# Reshaping a nanobody against an Actinomycetes response regulator

The surface covered by this nanobody was a largely helical face of a response regulator transcription factor from Actinomycetes, possibly a single domain of the protein. It took in an acidic stretch of helix, a nonpolar patch and the loop that ends the chain. All structures and effects on binding were computed rather than measured.

Target sequence: MRLLEHVHDRRTRDDAAADRLSGQEAKVVTRVARGWTNNEVAADLNLSLSTVKTHLGRIQDKLSLRNRVEIAAWAWEHGIVR

Starting nanobody: QVQLVESGGGLVRTGGSLRLSCAASGSTSRIFLWKWYRQAPGLQREWIATILNKEFIVYASSVEGRFTGSRENEETVYLYLNNLEPEDTAVYYCEVRMRGTRDTYWGQGTQVTVSS

Structure prediction before any mutation:
């Protein structure tokens, strides 16, 4: 079915985009998935707030996600964290 | 379809180190991510780490700083266990999730025993 092929293709593209996430982005994703604020992430990782926001933007661009809530949902849906 | 075999477990003294391996066969290019779990007798299986790519590796807080995961290639991941304690005694398992379909597969596990 063409509809099922499009859904599968999107999942395959999403999985491939995730392969490009960096180790710093992993640290940010896991804390966001746990419900941490940008300030909490910055303090924990010893980063500036602007650096945290830059990482969030890169994660969102790479995964085609609109905001931090969608980042958290993505992480839990895909079993990145438990 | 993927089959997984864990290895590298054994008996080690407190403070020691081990390297666990998870070797996959079958449709290994279709693997999306790898996970490590452990299960001590009488307890629930505990998530330890998720390996998405060579750089994207996340850990449970209970092992962060002591355990290190790595992805060797599409067929093999490692878990380096350092500064081991008796509480780390468990069967260690790997799990994979497949791209697209999200099907999951598990290995049989490898025993790690830490003596005092």
């Amino acid at each position: 079915m063409r509809l099922l092929e499009h859904v599968h293709d999107r999942r395959t593209r999403d999985d491939a985009a995730a392969d490009r996430l960096s180790g710093q982005e992993a640290k940010v994703v896991t804390r966001v998935a746990r419900g941490w604020t940008n300030n909490e992430v910055a303090a924990d990782l010893n980063l500036s707030l602007s650096t945290v926001k830059t990482h969030l933007g890169r994660i969102q661009d790479k995964l085609s996600l609109r905001n931090r809530v969608e980042i958290a949902a993505w992480a839990w849906e895909h079993g990145i964290v438990r | 379809q993927v089959q997984l075999v864990e290895s590298g477990g054994g008996l080690v003294r407190t403070g020691g180190s081990l390297r666990l391996s998870c070797a996959a066969s079958g449709s290994t290019s279709r693997i999306f991510l790898w996970k490590w779990y452990r299960q001590a007798p009488g307890l629930q299986r505990e998530w330890i780490a998720t390996i998405l790519n060579k750089e994207f590796i996340v850990y449970a807080s209970s092992v962060e700083g002591r355990f290190t995961g790595s992805r060797e290639n599409e067929e093999t991941v490692y878990l380096y266990l350092n500064n081991l304690e008796p509480e780390d005694t468990a069967v260690y398992y790997c799990e994979v999730r497949m791209r697209g379909t999200r099907d999951t597969y598990w290995g049989q596990g490898t025993q790690v025993t830490v003596s005092s």

Residues are numbered sequentially along each chain, without an antibody scheme. Initially, the binder's CDR1 and CDR3 met the target near D15, CDR2 reached across the target's L21, A26 and I80, and framework W47 lay against the target's V81 and R82. Each design was made from, and compared with, the best so far, called the reference.

## Design 1

The change was R to L at position 102 in CDR3, where arginine had formed a salt bridge with the target's D15 and a hydrogen bond with H78. With leucine in place, the binder was predicted to outperform the starting design and became the reference. L102 packed against the target's R11. Removing a positive charge near that arginine may have helped, although the contacts gave no clear explanation.

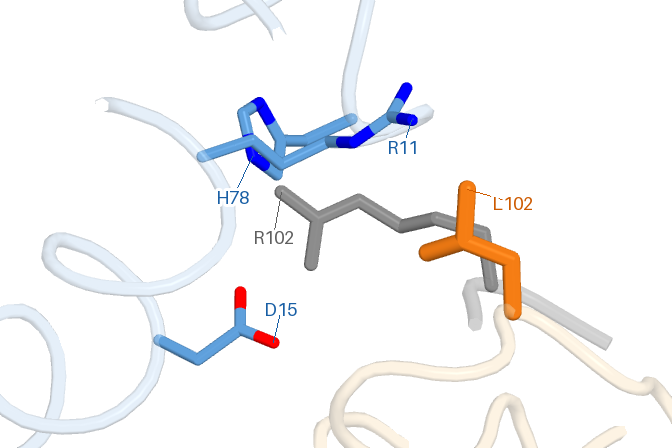
R to L at position 102 near target R11, D15 and H78, with the old side chain gray, the new one orange and target residues blue. In every panel, a dashed line is a polar contact in that particular model; the text follows the consensus of the predictions, so the two can differ.

## Design 2

CDR2 received E to G at position 55 and F to Y at position 56. E55 had rested on the target's S22, and F56 on L21, A26, V29 and I80. Predicted affinity fell, and the pair was dropped. No reliable pose emerged. A hydroxyl may have suited that nonpolar patch poorly, or glycine may have loosened the loop.

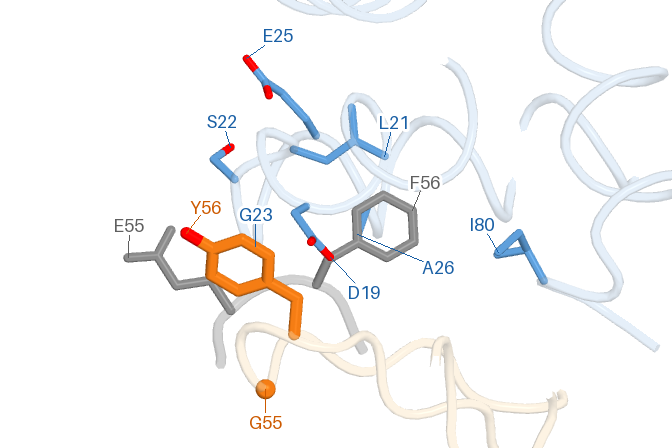
E to G at position 55 and F to Y at position 56, with target L21, S22, A26 and I80.

## Design 3

Also in CDR2, L to D at position 52 accompanied N to G at position 53. L52 had touched the target's A18, while N53 had hydrogen-bonded to the backbone of D19 and L21. The variant was expected to bind far less tightly and was discarded. Its placement was uncertain, but it had plausibly lost both a nonpolar contact and a polar anchor.

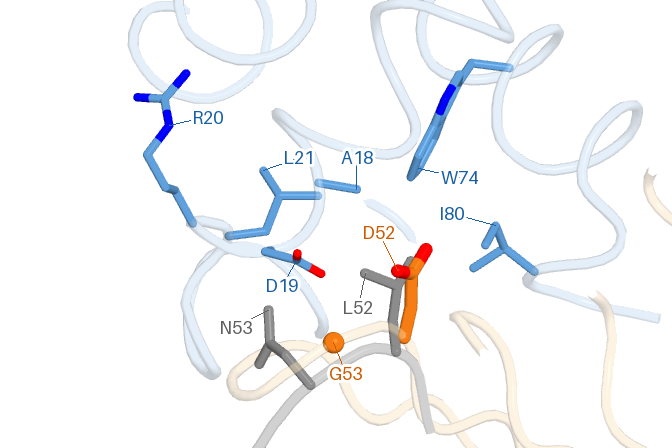
L to D at position 52 and N to G at position 53, overlaid on the reference pose near target A18, D19 and L21.

## Design 4

N to S at position 53 shortened that backbone-binding side chain. It came with R to Q at position 99 in CDR3, where arginine had bonded to the target's D15 backbone and paired with D19. Predicted affinity went down sharply, and the reference stayed. No dependable pose resulted. Serine may have lacked the reach, and glutamine could not supply the charge.

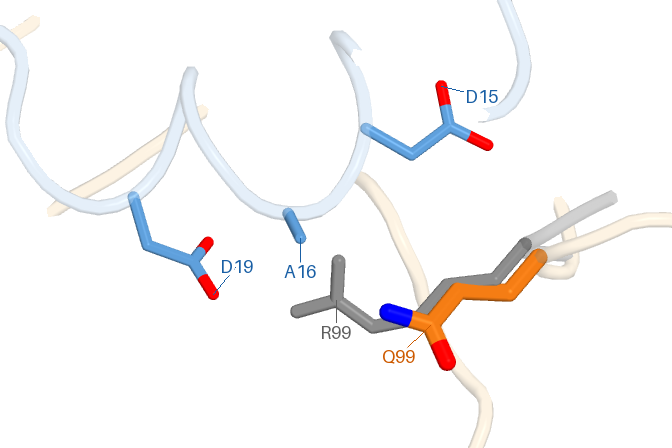
R to Q at position 99, overlaid on the reference pose near target D15 and D19.

## Design 5

CDR1 received F to L at position 32 and W to Y at position 34. F32 had lain against the target's D15, A18 and H78, whereas W34 had no steady target contact. The binder was predicted to underperform the reference badly and was set aside. The pose was unresolved, though losing W34 might have disturbed the nanobody's own packing.

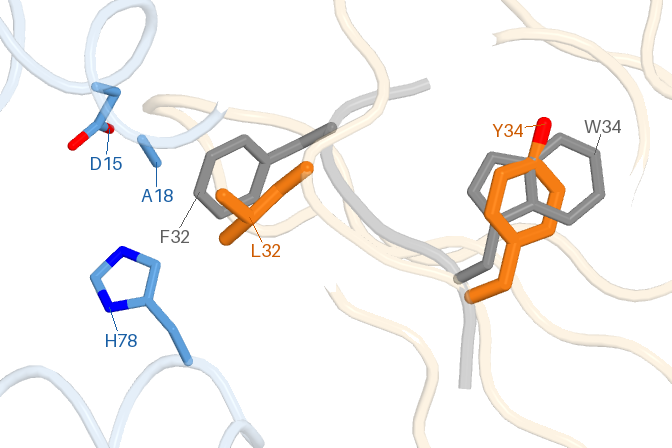
F to L at position 32 and W to Y at position 34, with target D15, A18 and H78.

## Design 6

K to D at position 35 in CDR1 was paired with L to F at position 52. K35 had hydrogen-bonded to the target's G79 backbone, and L52 had touched A18. Computed affinity fell steeply, so neither was kept. No trustworthy pose was found. Aspartate cannot donate lysine's hydrogen bond, and phenylalanine may have been too bulky.

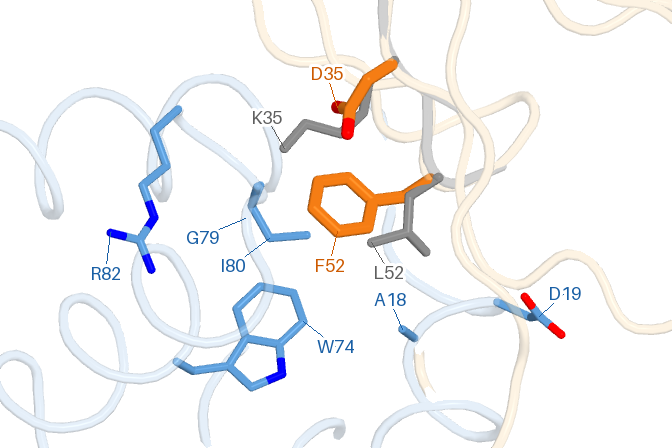
K to D at position 35 and L to F at position 52, overlaid on the reference pose near target A18 and G79.

## Design 7

The changes were F to K at position 32 and F to A at position 56. The first ring had covered the target's D15, A18 and H78, and the second L21, A26, V29 and I80. This binder was expected to bind more tightly and became the reference.

K32 formed a salt bridge with the target's D15, while A56 retained packing on L21. The binder's L52 traded the target's A18 for I80, and its K35 and Y37 engaged the target's R82. Charge pairing and a resettled CDR2 could both have contributed.

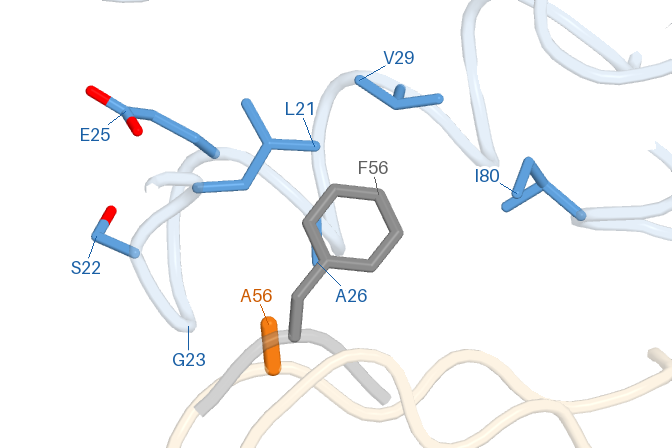
F to A at position 56, with target L21, A26, V29 and I80.

## Design 8

L to K at position 52 was combined with G to D at position 100 in CDR3. L52 had packed on the target's I80, and the G100 backbone had bonded to D15. Predicted affinity went far down, and both were rejected. The complex could not be placed reliably. Each charge arguably met an unsuitable neighbor: lysine a hydrocarbon, aspartate another acid.

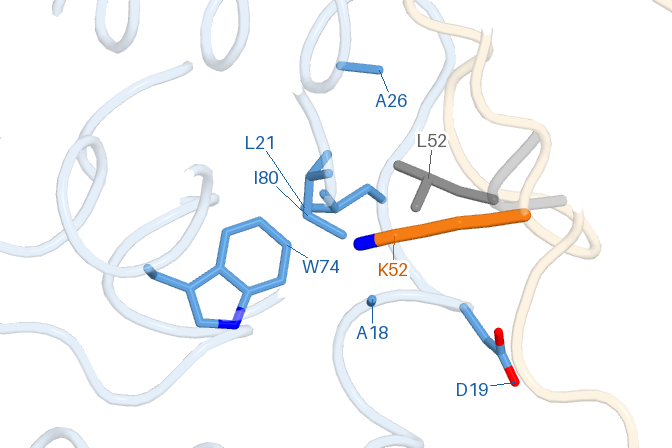
L to K at position 52, overlaid on the reference pose near target A18 and I80.

## Design 9

G to L at position 100 was made alone, at the backbone contact with the target's D15. The binder was predicted to fall far short of the reference, which was retained. No convincing pose remained. Since leucine is uncharged, the loop probably needed glycine's small size or its access to unusual backbone angles.

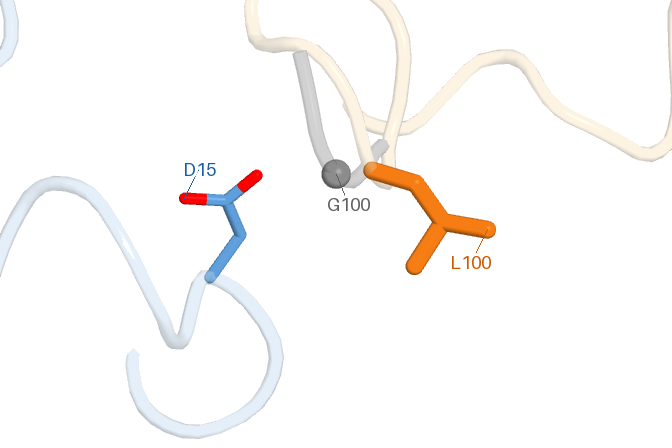
G to L at position 100, overlaid on the reference pose near target D15.

## Design 10

Y to W at position 59 in CDR2 joined R to F at position 99. The Y59 backbone had bonded to the target's R34, and R99 had paired with D19. Modelled affinity dropped greatly, and the pair was abandoned. The binding mode was uncertain. Phenylalanine could not preserve the salt bridge, but tryptophan may have shared the blame.

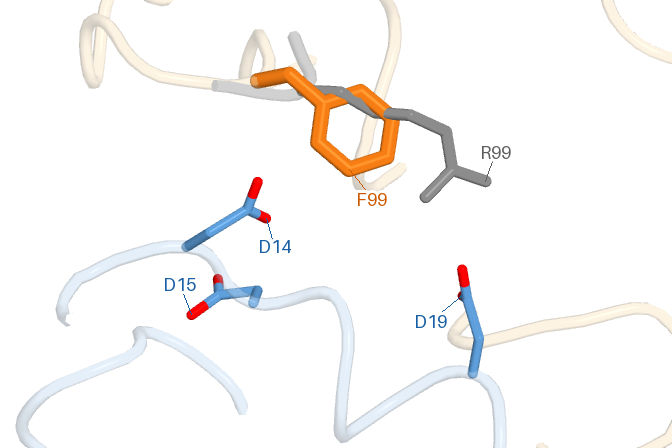
R to F at position 99, with target D15 and D19.

## Design 11

V to F at position 58 in CDR2 came with L to R at position 102, restoring the original arginine. V58 had touched the target's A26 and I80, while L102 no longer had a steady contact. Tighter binding was predicted, and this became the reference.

F58 reached the target's V29 as well as A26 and I80, and the binder's L52 regained the target's A18. The ring plausibly filled room left by the shrinking of position 56. R102 sat near the target's like-charged R11, although its separate effect was unknown.

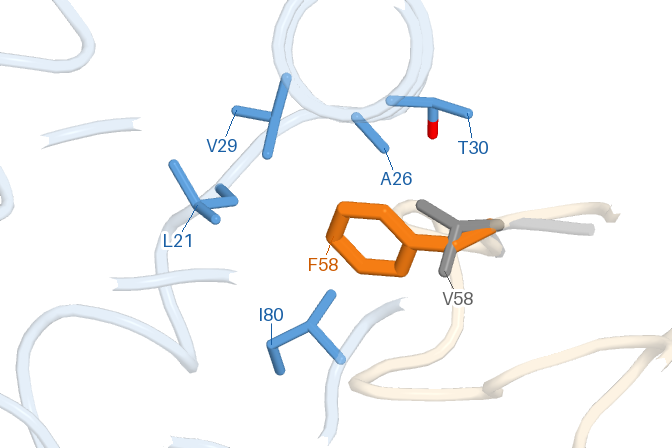
V to F at position 58, with target A26, V29 and I80.

## Design 12

The single change was I to Y at position 57, a CDR2 residue that had only grazed the target's A26. Predicted affinity went up, and tyrosine was carried forward. Y57 was just as peripheral. However, the binder's K32 moved its salt bridge from the target's D15 to D19 and bonded to the D15 backbone, while N53 gained a bond to the target's A18 backbone. The benefit therefore seemed indirect.

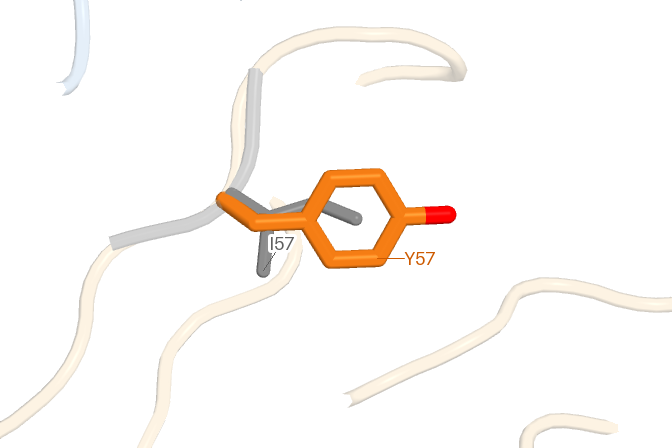
I to Y at position 57, with no target residue close enough to be drawn.

## Design 13

N to G at position 53 was paired with G to R at position 100. N53 had held the target's backbone at A18, D19 and L21, and G100 had bonded to D15. The binder was predicted to trail the reference by a wide margin and was discarded. G53 merely brushed the target's D19, R100 found no steady partner, and the binder's R97 and E64 lost salt bridges. Two anchors had apparently been released together.

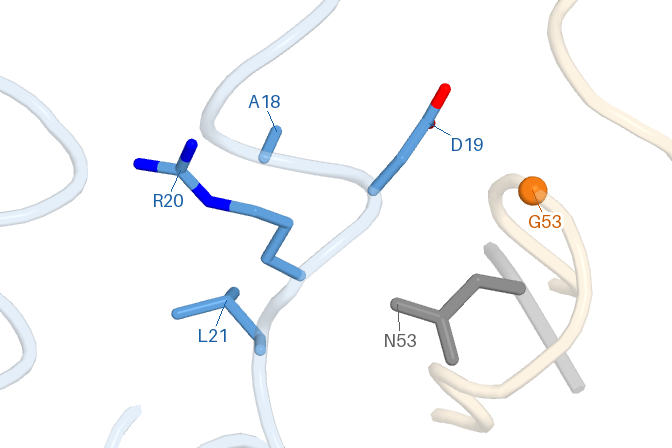
N to G at position 53, with target A18, D19 and L21.

## Design 14

E to T at position 55 accompanied Y to W at position 57. E55 had skimmed the target's S22 and G23, and Y57 had skimmed A26. Computed affinity fell heavily, leaving the reference unchanged. T55 bonded to the target's L21 backbone and W57 stayed marginal, while the binder's R97 lost its salt bridge with the target's D15. These contacts did not account for so large a decline.

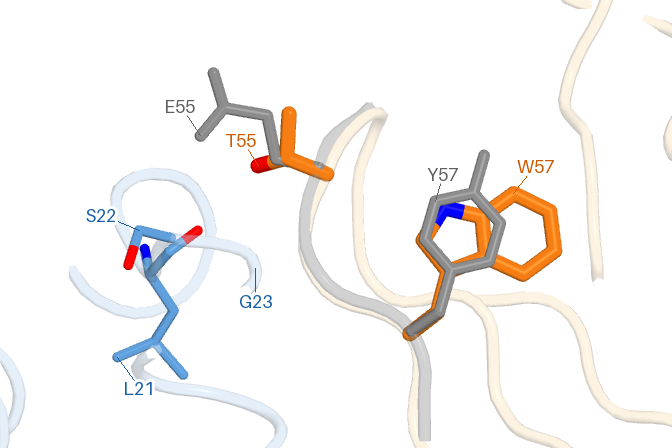
E to T at position 55 and Y to W at position 57, with target L21, S22 and G23.

## Design 15

The changes were K to Y at position 32 and A to E at position 56. K32 had engaged the target's D15 and D19, while A56 had lightly touched L21, S22, G23 and A26. Much weaker binding was expected, and neither was adopted. No credible pose was obtained. Removing a charge from the acidic helix and adding one beside nonpolar residues could each have been costly.

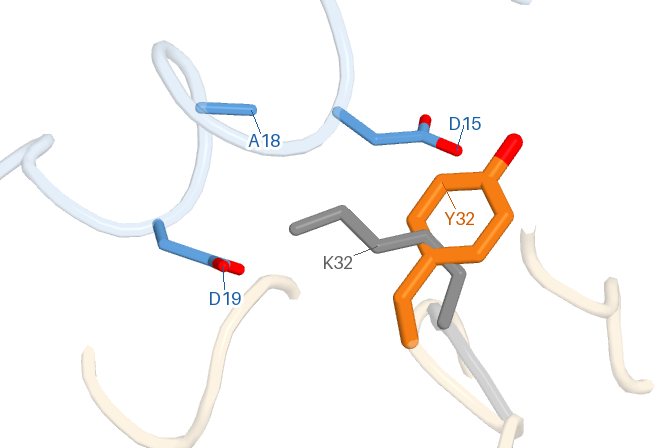
K to Y at position 32, overlaid on the reference pose near target D15, A18 and D19.

## Design 16

K to R at position 32 conserved the charge where lysine had contacted the target's D15 and paired with D19. Predicted affinity went down, so lysine stayed. R32 formed salt bridges with both aspartates, but the binder's R97 lost its own with D15. The two arginines may have competed for one partner.

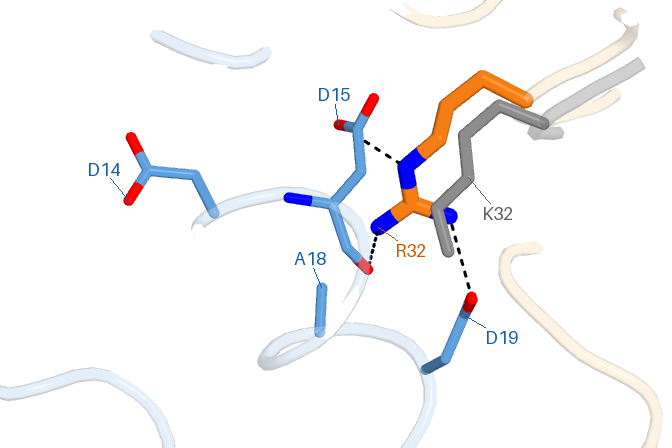
K to R at position 32, with target D15 and D19.

## Design 17

E to M at position 55, beside the target's S22 and G23, was combined with Y to W at position 59, whose backbone had bonded to the target's R34. The binder was predicted to underperform the reference and was not kept. Its pose shifted, with M55 meeting the target's D19 and W59 grazing T30. The binder's K32 left the target's D15 and D19 for H78, and the new contacts apparently did not compensate.

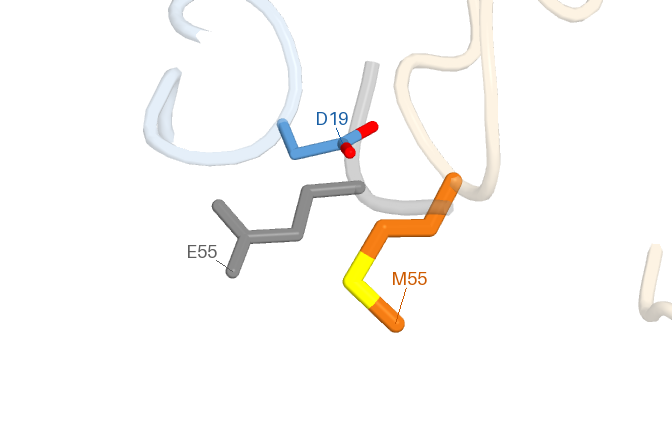
E to M at position 55 near target D19, with the old binder overlaid on the new pose.

## Design 18

Y to H at position 59 came with G to R at position 100. Their backbones had bonded to the target's R34 and D15, respectively. Modelled affinity fell markedly, and the reference stood. The pose was indeterminate. The result fitted a need for glycine at 100, though histidine's effect could not be separated.

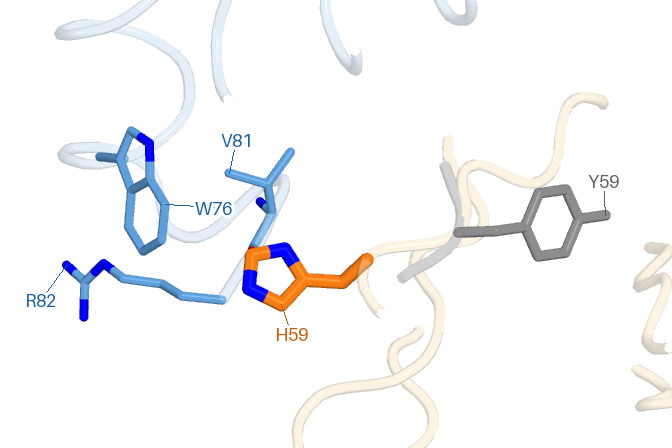
Y to H at position 59, overlaid on the reference pose near target W76, V81 and R82.

## Design 19

N to D at position 53 was paired with R to A at position 102. N53 had bonded to the target's A18, D19 and L21 backbone, and R102 had rested against R11. The variant was expected to bind far less tightly and was rejected. No reliable pose emerged. Aspartate lacks asparagine's hydrogen bond donor and may have been repelled by the target's D19, but alanine's share was unknown.

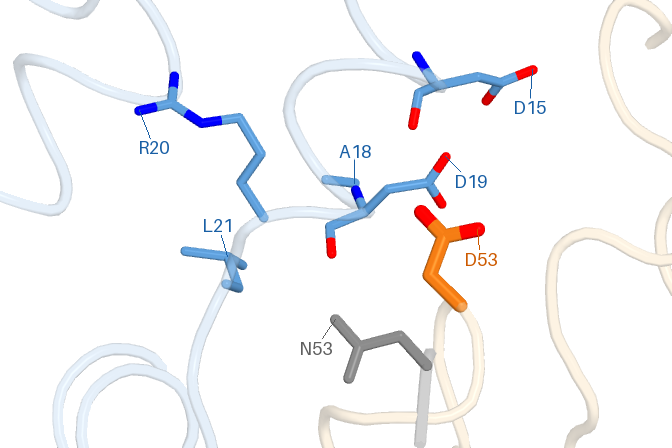
N to D at position 53, overlaid on the reference pose near target A18, D19 and L21.

## The resulting nanobody

Design 12 was the best overall, with a confidently modelled interface and predicted binding far better than the start. It carried F to K at position 32, F to A at 56, I to Y at 57 and V to F at 58, with arginine restored at 102.

Final sequence: QVQLVESGGGLVRTGGSLRLSCAASGSTSRIKLWKWYRQAPGLQREWIATILNKEAYFYASSVEGRFTGSRENEETVYLYLNNLEPEDTAVYYCEVRMRGTRDTYWGQGTQVTVSS

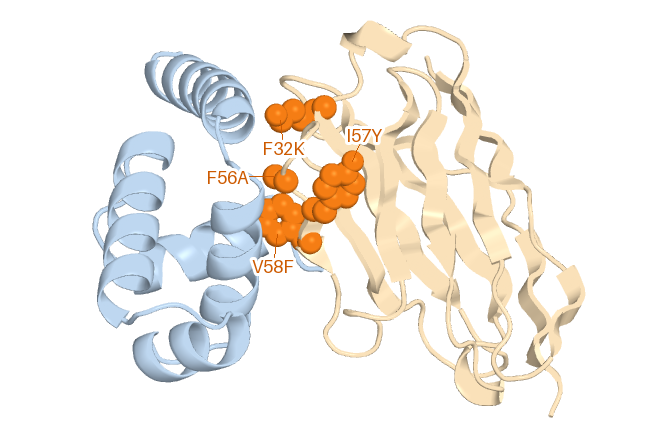
The final complex, with the target pale blue, the binder pale orange and side chains differing from the start as orange spheres.

## What the target wanted

The predictions favored positive charge against the target's D15 and D19, supplied by the binder's K32, R97 and R99, with lysine preferred to arginine at 32. They favored nonpolar side chains over the target's A18, A26, V29 and I80, supplied by L52 and F58 alongside a small A56. Tyrosine at 57 helped with little direct contact.

Hydrogen bonds to the target's backbone came notably from the binder's N53, and from K35, Y37 and T50 along the terminal loop, where W47 added packing. The binder's Y59 backbone and E64 side chain held the target's R34.

The clearest change to avoid was replacing G100, since leucine alone caused a large predicted loss. Replacements of K35, L52, N53, E55, Y59 and R99 were also disfavored, but only in pairs, so their individual importance remained an inference.